# Fitting a nanobody to a helical face of a TetR/AcrR regulator

The site on this Streptomyces TetR/AcrR family transcriptional regulator poses a mixed chemical problem. Its helices present carboxylates and arginines right beside aliphatic patches, with histidines in the adjoining loops. A binder has to cover the nonpolar surface without stranding the charges around it.

Target sequence: MLDAAAALLGEQGYEAATLKAIGERAGIPTASMYHYFADRHQVDAELLKQHLSELDTLIGAALDHPSAQTLPEAVDVMIDLHLDYFRRHPSCTELWFAGRHETLDELVRAFDEAQAERLWRHLVERGFIPAGTPLLPLLLAFEVGSRLFDIAFRRSPAGDDATIAEARRLVTAYLETYVSEGPGRRG

Starting binder, a 122-residue nanobody: QVQLVESGGGSVQAGGSLRLSCAASGSDFFILEMGWYRQAPGKQRELVAAIFRSGRAKYADFVKGRFTISRDNAKNTVYLQMNSLKPEDTAVYYCKAAVILRDKNPETADYWGQGTQVTVSS

Here is the predicted structure of the unmutated complex.
Amino acid sequence: MLDAAAALLGEQGYEAATLKAIGERAGIPTASMYHYFADRHQVDAELLKQHLSELDTLIGAALDHPSAQTLPEAVDVMIDLHLDYFRRHPSCTELWFAGRHETLDELVRAFDEAQAERLWRHLVERGFIPAGTPLLPLLLAFEVGSRLFDIAFRRSPAGDDATIAEARRLVTAYLETYVSEGPGRRG
Amino acid sequence: QVQLVESGGGSVQAGGSLRLSCAASGSDFFILEMGWYRQAPGKQRELVAAIFRSGRAKYADFVKGRFTISRDNAKNTVYLQMNSLKPEDTAVYYCKAAVILRDKNPETADYWGQGTQVTVSS
Repeated sequence: MLDAAAALLGEQGYEAATLKAIGERAGIPTASMYHYFADRHQVDAELLKQHLSELDTLIGAALDHPSAQTLPEAVDVMIDLHLDYFRRHPSCTELWFAGRHETLDELVRAFDEAQAERLWRHLVERGFIPAGTPLLPLLLAFEVGSRLFDIAFRRSPAGDDATIAEARRLVTAYLETYVSEGPGRRG
Repeated sequence: QVQLVESGGGSVQAGGSLRLSCAASGSDFFILEMGWYRQAPGKQRELVAAIFRSGRAKYADFVKGRFTISRDNAKNTVYLQMNSLKPEDTAVYYCKAAVILRDKNPETADYWGQGTQVTVSS
């Protein structure tokens, strides 16, 4: 059932993935679909939750690896993981950016806030920003990044490369104002 | 899982140039960082240059602008352009990739190539 919804979303876009169309694709009568889901919004939410869980796991794996040794490198990893995920999962991209209902917006917002706190904690633990740095800059960075990704995917199904490059520049420049000063740093 | 294949090594006179390539292949992985390390006889393996997926690069101090690392994300390939080569650059050059394996339980792993010999004669 959710595999059929993901396929329709990726192949035909958000508006095409009705409960009827999902049922037809899955070989499930429409009446039986309503036994499992009150409406398509409930299917959308369950599918998005699966995508969020997968992305959360990928982010965790990436942050555990020591390859990123500076704040800009950590930002690059976060942006590239999200970008790769959206490019590989058009159903997620459709739900995240084209979906227009409150439940999806609440799920995305809660996810972004959790990942902002996770990244903030990681940057503090690694000593890239001072321990006293408030969470708000990270929350704002994710808000800005989310808006620029929305623009990028509205400009191009694969996400406009120029817009992503500016998101990387803007987020990195903002967060670098909080970077810890060391003995050799003068700038 | 993931295989790294280096190419482009060989012998060259001091002052010459070589271009190394490393292609990553396999299934279900995401590259965090790729780079080049070298090991001369009797010495420890040392970083030469590394590059993130974003294009952000870092270089060892001994490179001093002589080498340039670049990447082609579509091909999962990294390149090392080596100019103004010196006899002390003689070593086996190894490609390294830090990746996320994207199976049911994603985890990170480091992979190494087999190495390619670079010999710079005086």

All structures and binding effects here come from computation, and none has been measured. Residues are numbered sequentially along each chain, without an antibody numbering scheme. A script chooses the replacements and applies them to the working design, meaning the best one so far.

## P106L/D110R

Both positions lie in CDR3. Pro106 rests on the target's Thr57 and Leu58, and Asp110 hydrogen-bonds to its His65. P106L/D110R seems to diminish predicted affinity sharply, and the starting design stays. No reliable pose emerges, so there are no new contacts to read. Either the freed backbone or the reversed charge could be responsible.

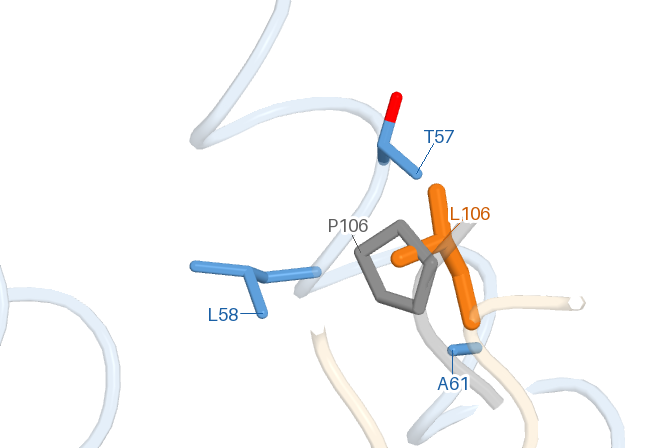
P106L beside target Thr57, Leu58 and Ala61, with the old side chain gray, the new one orange and target residues blue. In every panel, a dashed line is a polar contact in that particular model; the text counts only contacts that most of the models share.

## R102Y

Arg102, in CDR3, lies against target Leu58 and forms a salt bridge with Asp84, but also sits against the like-charged Arg88. With R102Y, the model suggests, the binder may well bind more avidly, and this becomes the working design. Tyrosine keeps the packing on Leu58 and Arg88 and hydrogen-bonds to Asp84, while the binder's Ile100 now reaches target Leu81. Relief of the repulsion from Arg88 probably outweighs the lost salt bridge.

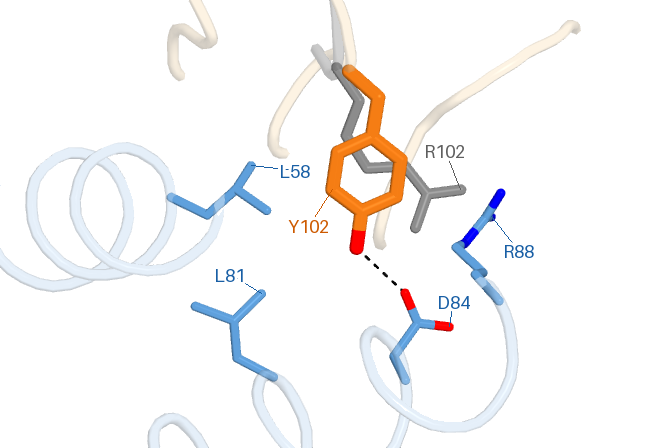
R102Y among target Leu58, Leu81, Asp84 and Arg88.

## E33H/A98G

Glu33 in CDR1 touches target Ser67, and Ala98 in CDR3 touches His65. The binder with E33H/A98G is a weaker predicted hit than the working design and is dropped. His33 still meets Ser67, but Gly98 makes no steady contact, and Ile100 leaves target Leu81. Losing the methyl group against His65 is a plausible cost, though the two replacements cannot be separated.

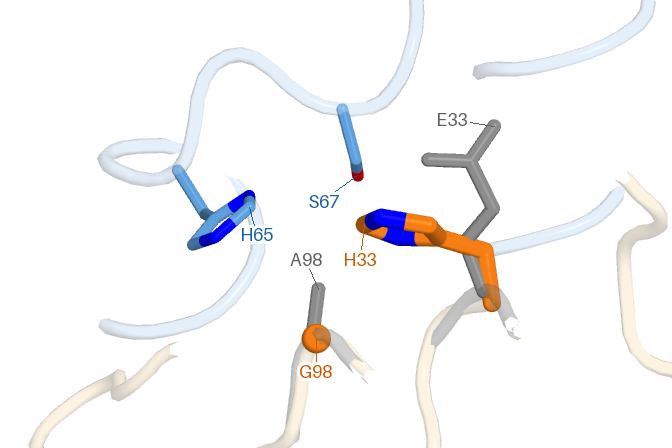
E33H and A98G near target His65 and Ser67.

## Y102S/D110E

Tyr102 spans target Leu58, Asp84 and Arg88, while Asp110 holds His65. The Y102S/D110E variant loses much of its predicted affinity, has no dependable pose and is discarded. Serine removes the ring, and glutamate extends the carboxylate by a methylene. Both failures to dock so far alter Asp110, which raises suspicion without isolating it.

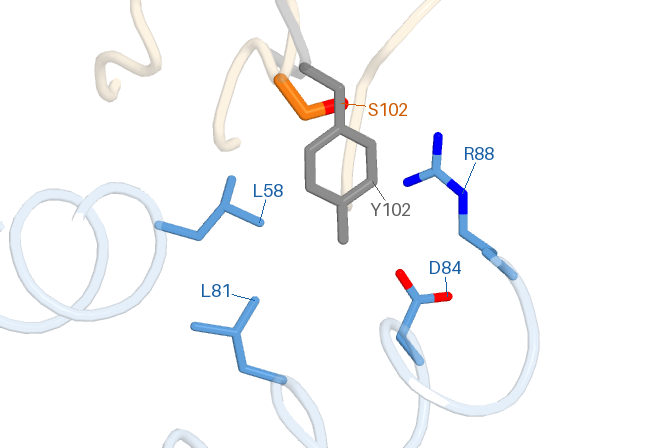
Y102S with target Leu58, Leu81, Asp84 and Arg88.

## A98F

This design puts a benzyl group where the methyl of Ala98 meets target His65. A98F seems to diminish computed affinity severely and is not kept. The binder finds no convincing pose, most simply because the space beside His65 is too tight for an aromatic ring.

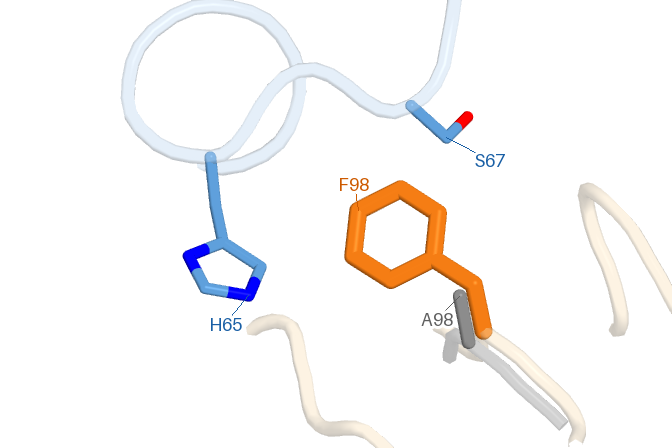
A98F next to target His65 and Ser67.

## S54G

Ser54 in CDR2 hydrogen-bonds to target Asp76, packs against Asp76 and Arg168, and bonds through its backbone to Asp80. With S54G, the binder is expected to bind about as before, so the working design stands. Only the backbone bond survives at this position, and Ile100 again loses target Leu81. The serine side chain apparently adds little net benefit.

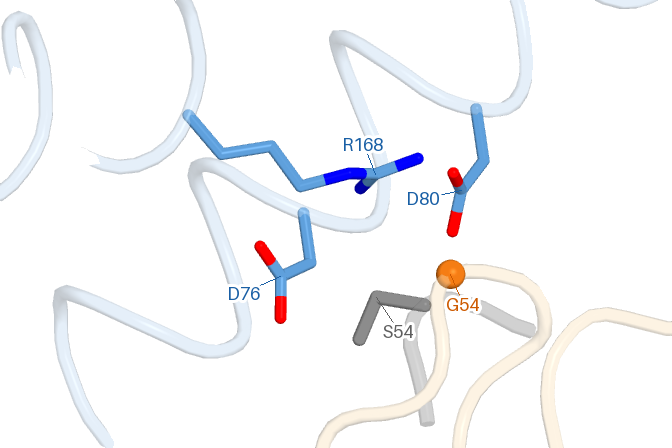
S54G with target Asp76, Asp80 and Arg168.

## R56E

Arg56, also in CDR2, lies on target Pro72 and forms a salt bridge with Asp76. The binder with R56E is a far weaker predicted hit and is set aside. Glu56 loses both interactions and sits near the negative charge of target Glu73. Its neighbours loosen too: Phe52 leaves Ala68, and Ser54 loses Arg168 and its backbone bond to Asp80. This acidic patch seems to need a cation opposite it.

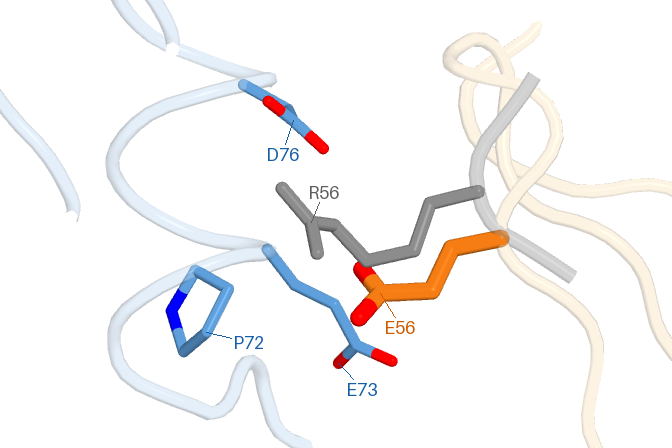
R56E facing target Pro72, Glu73 and Asp76.

## R53S/T108V

Arg53 in CDR2 packs against target Asp80 without a salt bridge, and Thr108 in CDR3 covers Ala61 and His65. The R53S/T108V variant gains predicted affinity and becomes the working design.

Ser53 hydrogen-bonds to Asp80, Val108 adds Ala62 to its contacts, and Tyr102 settles against Asp84. In exchange, the binder's Phe30, Leu32 and Ile100 give up target Leu81, His65 and Ala62, respectively. A short hydroxyl suits the carboxylate, and trading threonine's hydroxyl for a methyl suits the alanines, but neither replacement can claim the gain alone.

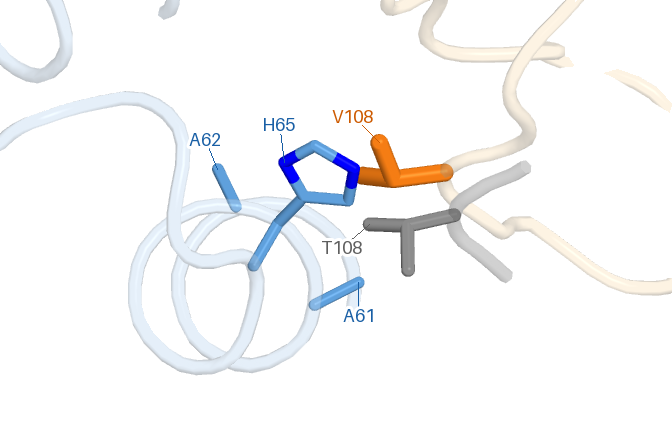
T108V against target Ala61, Ala62 and His65.

## R56Y

Arg56 now packs on both Pro72 and Asp76 of the target and retains its salt bridge. R56Y seems to diminish modelled affinity greatly, leaving no trustworthy pose, and arginine stays. Tyrosine brings no negative charge, so repulsion alone is unlikely to explain this position. Both it and glutamate lack the long, positively charged side chain that pairs with Asp76.

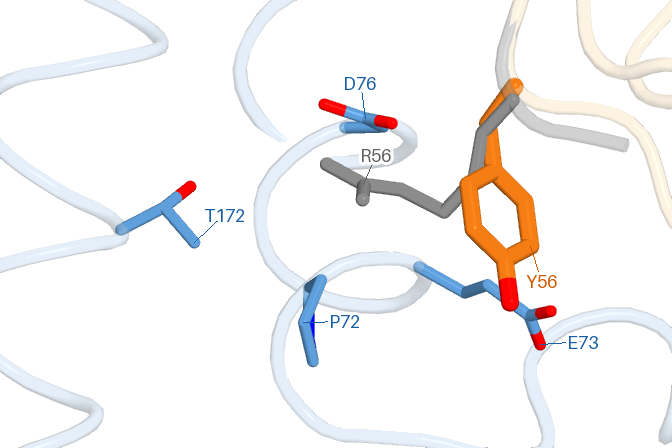
R56Y near target Pro72, Glu73, Asp76 and Thr172.

## Y102D

Tyr102 lies across target Leu58, Asp84 and Arg88, with a hydrogen bond to Asp84. With Y102D, the binder may well bind much as before, according to the prediction, and tyrosine is retained.

Asp102 only grazes Leu58. Target Arg88 loses a salt bridge from the binder's Asp28 and a backbone bond from Phe29, while Phe30 regains Leu81 and Ile100 moves from Leu81 to Leu58. The contacts do not readily explain so even a result. It does fit the idea that R102Y helped mainly by removing a positive charge.

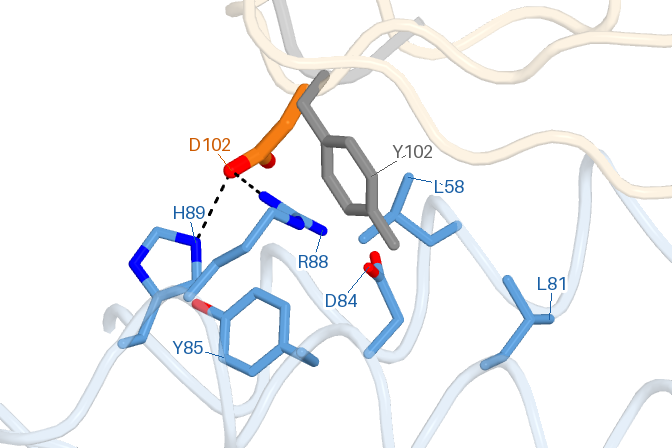
Y102D amid target Leu58, Leu81, Asp84, Tyr85, Arg88 and His89.

## I31P

Ile31 sits in CDR1 and has no steady contact with the target. The binder with I31P is a stronger predicted hit and takes over as the working design. Proline makes no steady contact either, so the interface offers no explanation. It may restrain the loop in a useful shape, but that is conjecture.

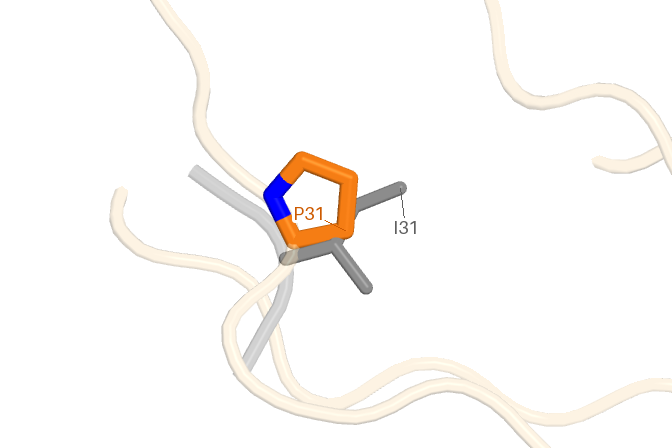
I31P, with no target residue close enough to be drawn.

## K58R

The binder's Lys58, in CDR2, hydrogen-bonds to the backbone of target Ser67 and forms a salt bridge with Glu73. The K58R variant roughly keeps its predicted affinity, and lysine stays. Arginine preserves both interactions and also touches Gln69, while Ser54 loses its backbone bond to target Asp80. Either cation appears to serve.

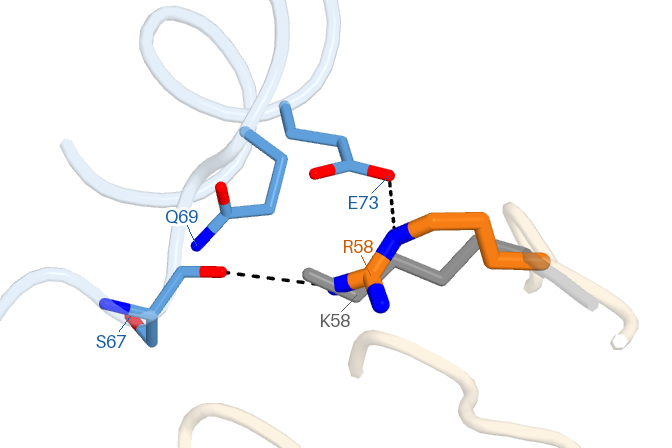
K58R with target Ser67, Gln69 and Glu73.

## K104G

Lys104 in CDR3 makes no lasting contact with the target. K104G seems to leave computed affinity intact and is not carried forward. Glycine makes no contact either, suggesting that this side chain matters little to the interface.

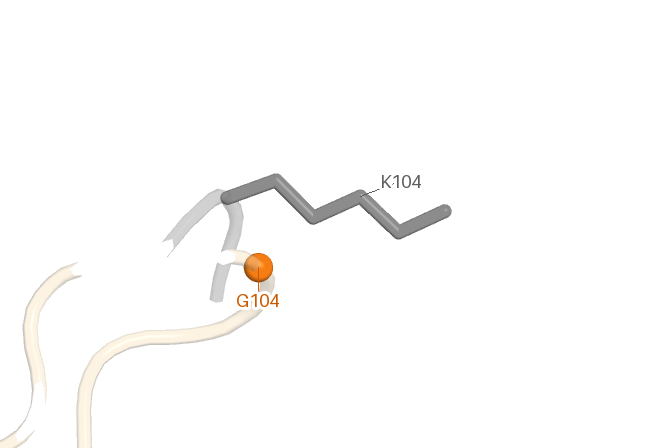
K104G, with no target residue near enough to appear.

## F52M/S54L

Phe52 in CDR2 packs against target Ser67, Glu73 and Val77, while Ser54 bonds to Asp76 and Asp80 and touches Arg168. With F52M/S54L, the binder is predicted to bind far less avidly, and the pair is dropped.

Met52 merely brushes Glu73, Asp76, Val77 and Asp80. Leu54 packs against Asp80 and Arg168 but makes neither hydrogen bond. Since glycine was tolerated at 54, the lost hydroxyl is an unlikely sole cause. The missing ring, nonpolar bulk among charges, or both could account for it.

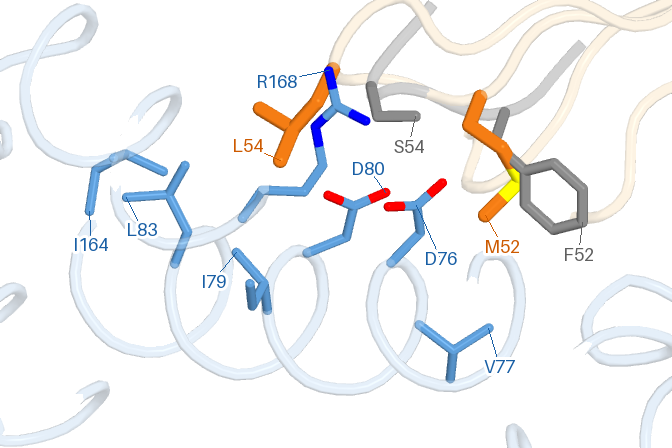
F52M and S54L near target Asp76, Val77, Asp80 and Arg168.

## E33T/Y102F

Glu33 touches target Ser67. Tyr102 hydrogen-bonds to Asp84, and its packing now extends from Leu58 to Tyr85, Arg88 and His89. The binder with E33T/Y102F is a much weaker predicted hit, with no credible pose, and is not kept. It is tempting to blame the tyrosine's lost hydroxyl, but Y102D gave up the same bond at little cost. Glu33 is equally suspect, having now been replaced in two losing pairs.

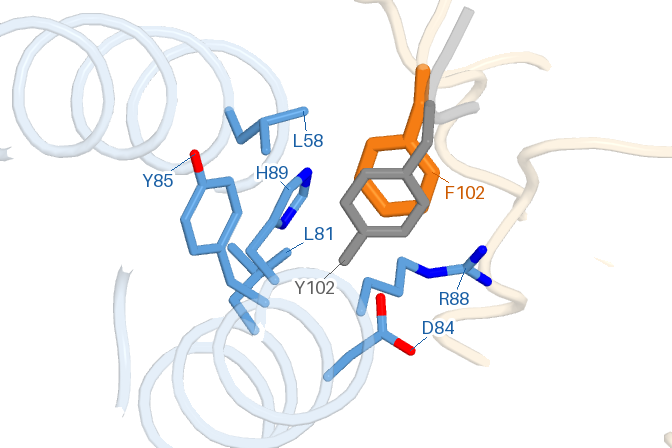
Y102F among target Leu58, Leu81, Asp84, Tyr85, Arg88 and His89.

## A98V

In the current working design, Ala98 only skims target His65 and Ser67. The A98V variant gains predicted affinity and is carried forward. Valine packs properly against His65, and the binder's Glu33 gains a hydrogen bond to Ser67. Taken together, the variants suggest a small space that glycine leaves empty, phenylalanine overfills and valine fits.

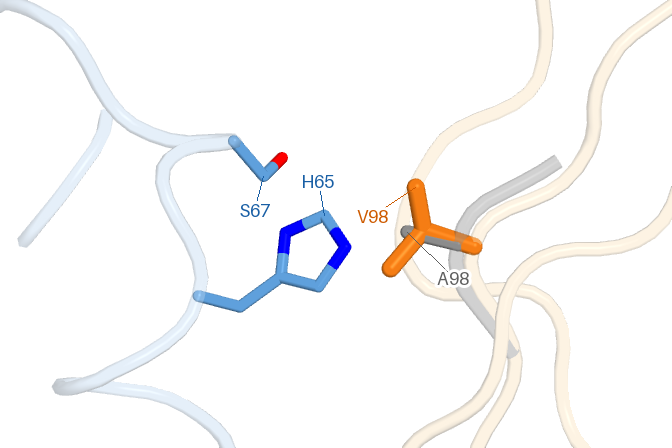
A98V beside target His65 and Ser67.

## I100D/Y102E

Ile100 in CDR3 covers target Leu58 and Leu81, while Tyr102 bonds to Asp84 and packs against Tyr85, Arg88 and His89. I100D/Y102E seems to diminish predicted affinity steeply, and the working design stands.

Both new carboxylates form salt bridges with Arg88, and Glu102 hydrogen-bonds to His89, but the pose shifts. Asp100 keeps only Leu58 of the two leucines, the binder's Asp28 and Phe29 lose Arg88, and Phe52 moves from target Glu73 toward Asp80. The new ion pairs probably cannot repay the lost hydrophobic packing and the displacement.

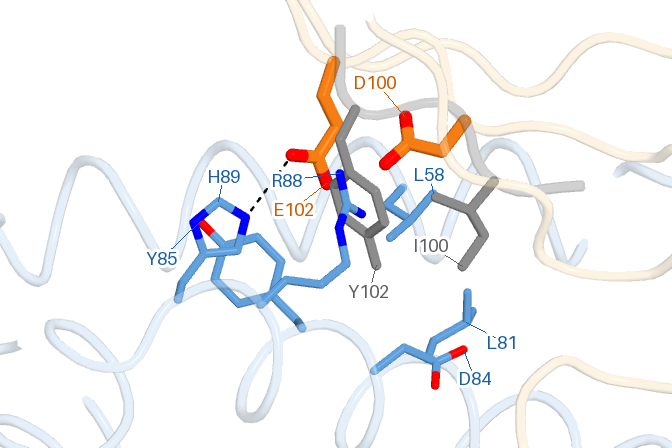
I100D and Y102E with target Leu58, Leu81, Asp84, Tyr85, Arg88 and His89.

## R56E with Pro31, Ser53, Val98 and Val108 in place

Arg56 here lies along target Pro72 and Glu73, still paired with Asp76. With R56E, the binder is expected to bind far less avidly, and arginine remains. Glu56 scarcely reaches Asp76. Val98 picks up target Ser67, but Ser54 loses its backbone bond to Asp80, and Tyr102 leaves Tyr85 and His89. The gains made elsewhere apparently cannot offset a charge reversal at this patch.

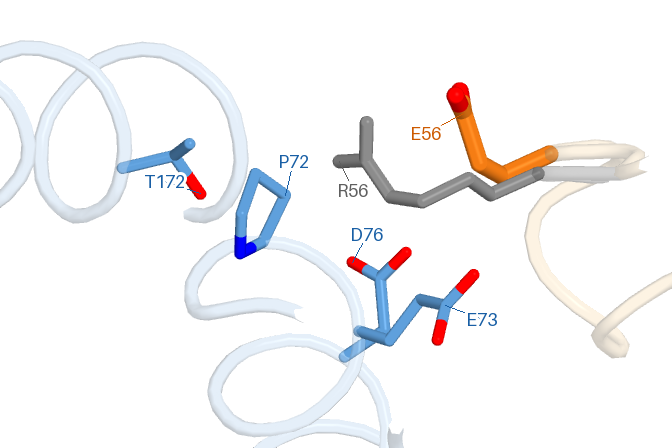
R56E beside target Pro72, Glu73, Asp76 and Thr172.

## The resulting design

The best design overall carries I31P/R53S/A98V/R102Y/T108V. Its predicted binding is far better than that of the starting nanobody, and its interface is modelled with confidence.

Final sequence: QVQLVESGGGSVQAGGSLRLSCAASGSDFFPLEMGWYRQAPGKQRELVAAIFSSGRAKYADFVKGRFTISRDNAKNTVYLQMNSLKPEDTAVYYCKAVVILYDKNPEVADYWGQGTQVTVSS

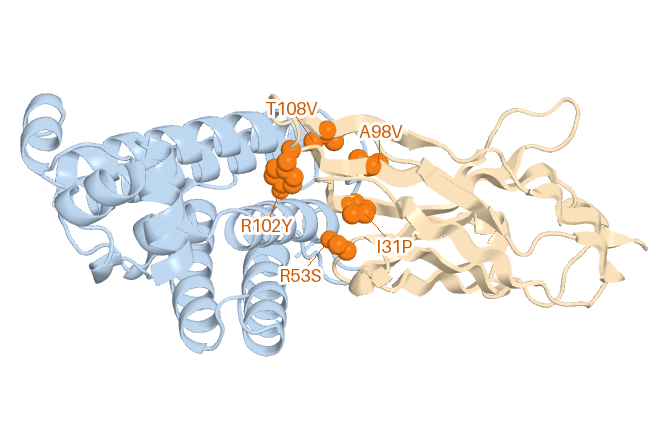
The final complex, with the target pale blue, the binder pale orange and side chains that differ from the start as orange spheres.

## What this target wants

The predictions favor cations opposite the target's Glu73 and Asp76. Arg56 is the clearest requirement, and position 58 accepts lysine or arginine. Nearby they favor an aromatic ring at 52 over Val77 and small residues at 53 and 54 beside Asp80, although only position 54 was varied alone.

In CDR3 they favor compact aliphatic side chains: valine at 98 against His65, valine at 108 over Ala61 and Ala62, and isoleucine at 100 across Leu58 and Leu81. The last two rest on paired replacements. Position 102 does well with tyrosine and tolerates aspartate, while Asp28 and the backbone of Phe29 engage target Arg88. Proline is favored at 31 despite making no steady contact. Glu33, Pro106 and Asp110 are prudent to keep, though none was tested singly.

The predictions argue against an acid or a tyrosine at 56, an aromatic ring at 98, arginine at 102 next to the target's Arg88, and trading the packing at 100 and 102 for a pair of carboxylates.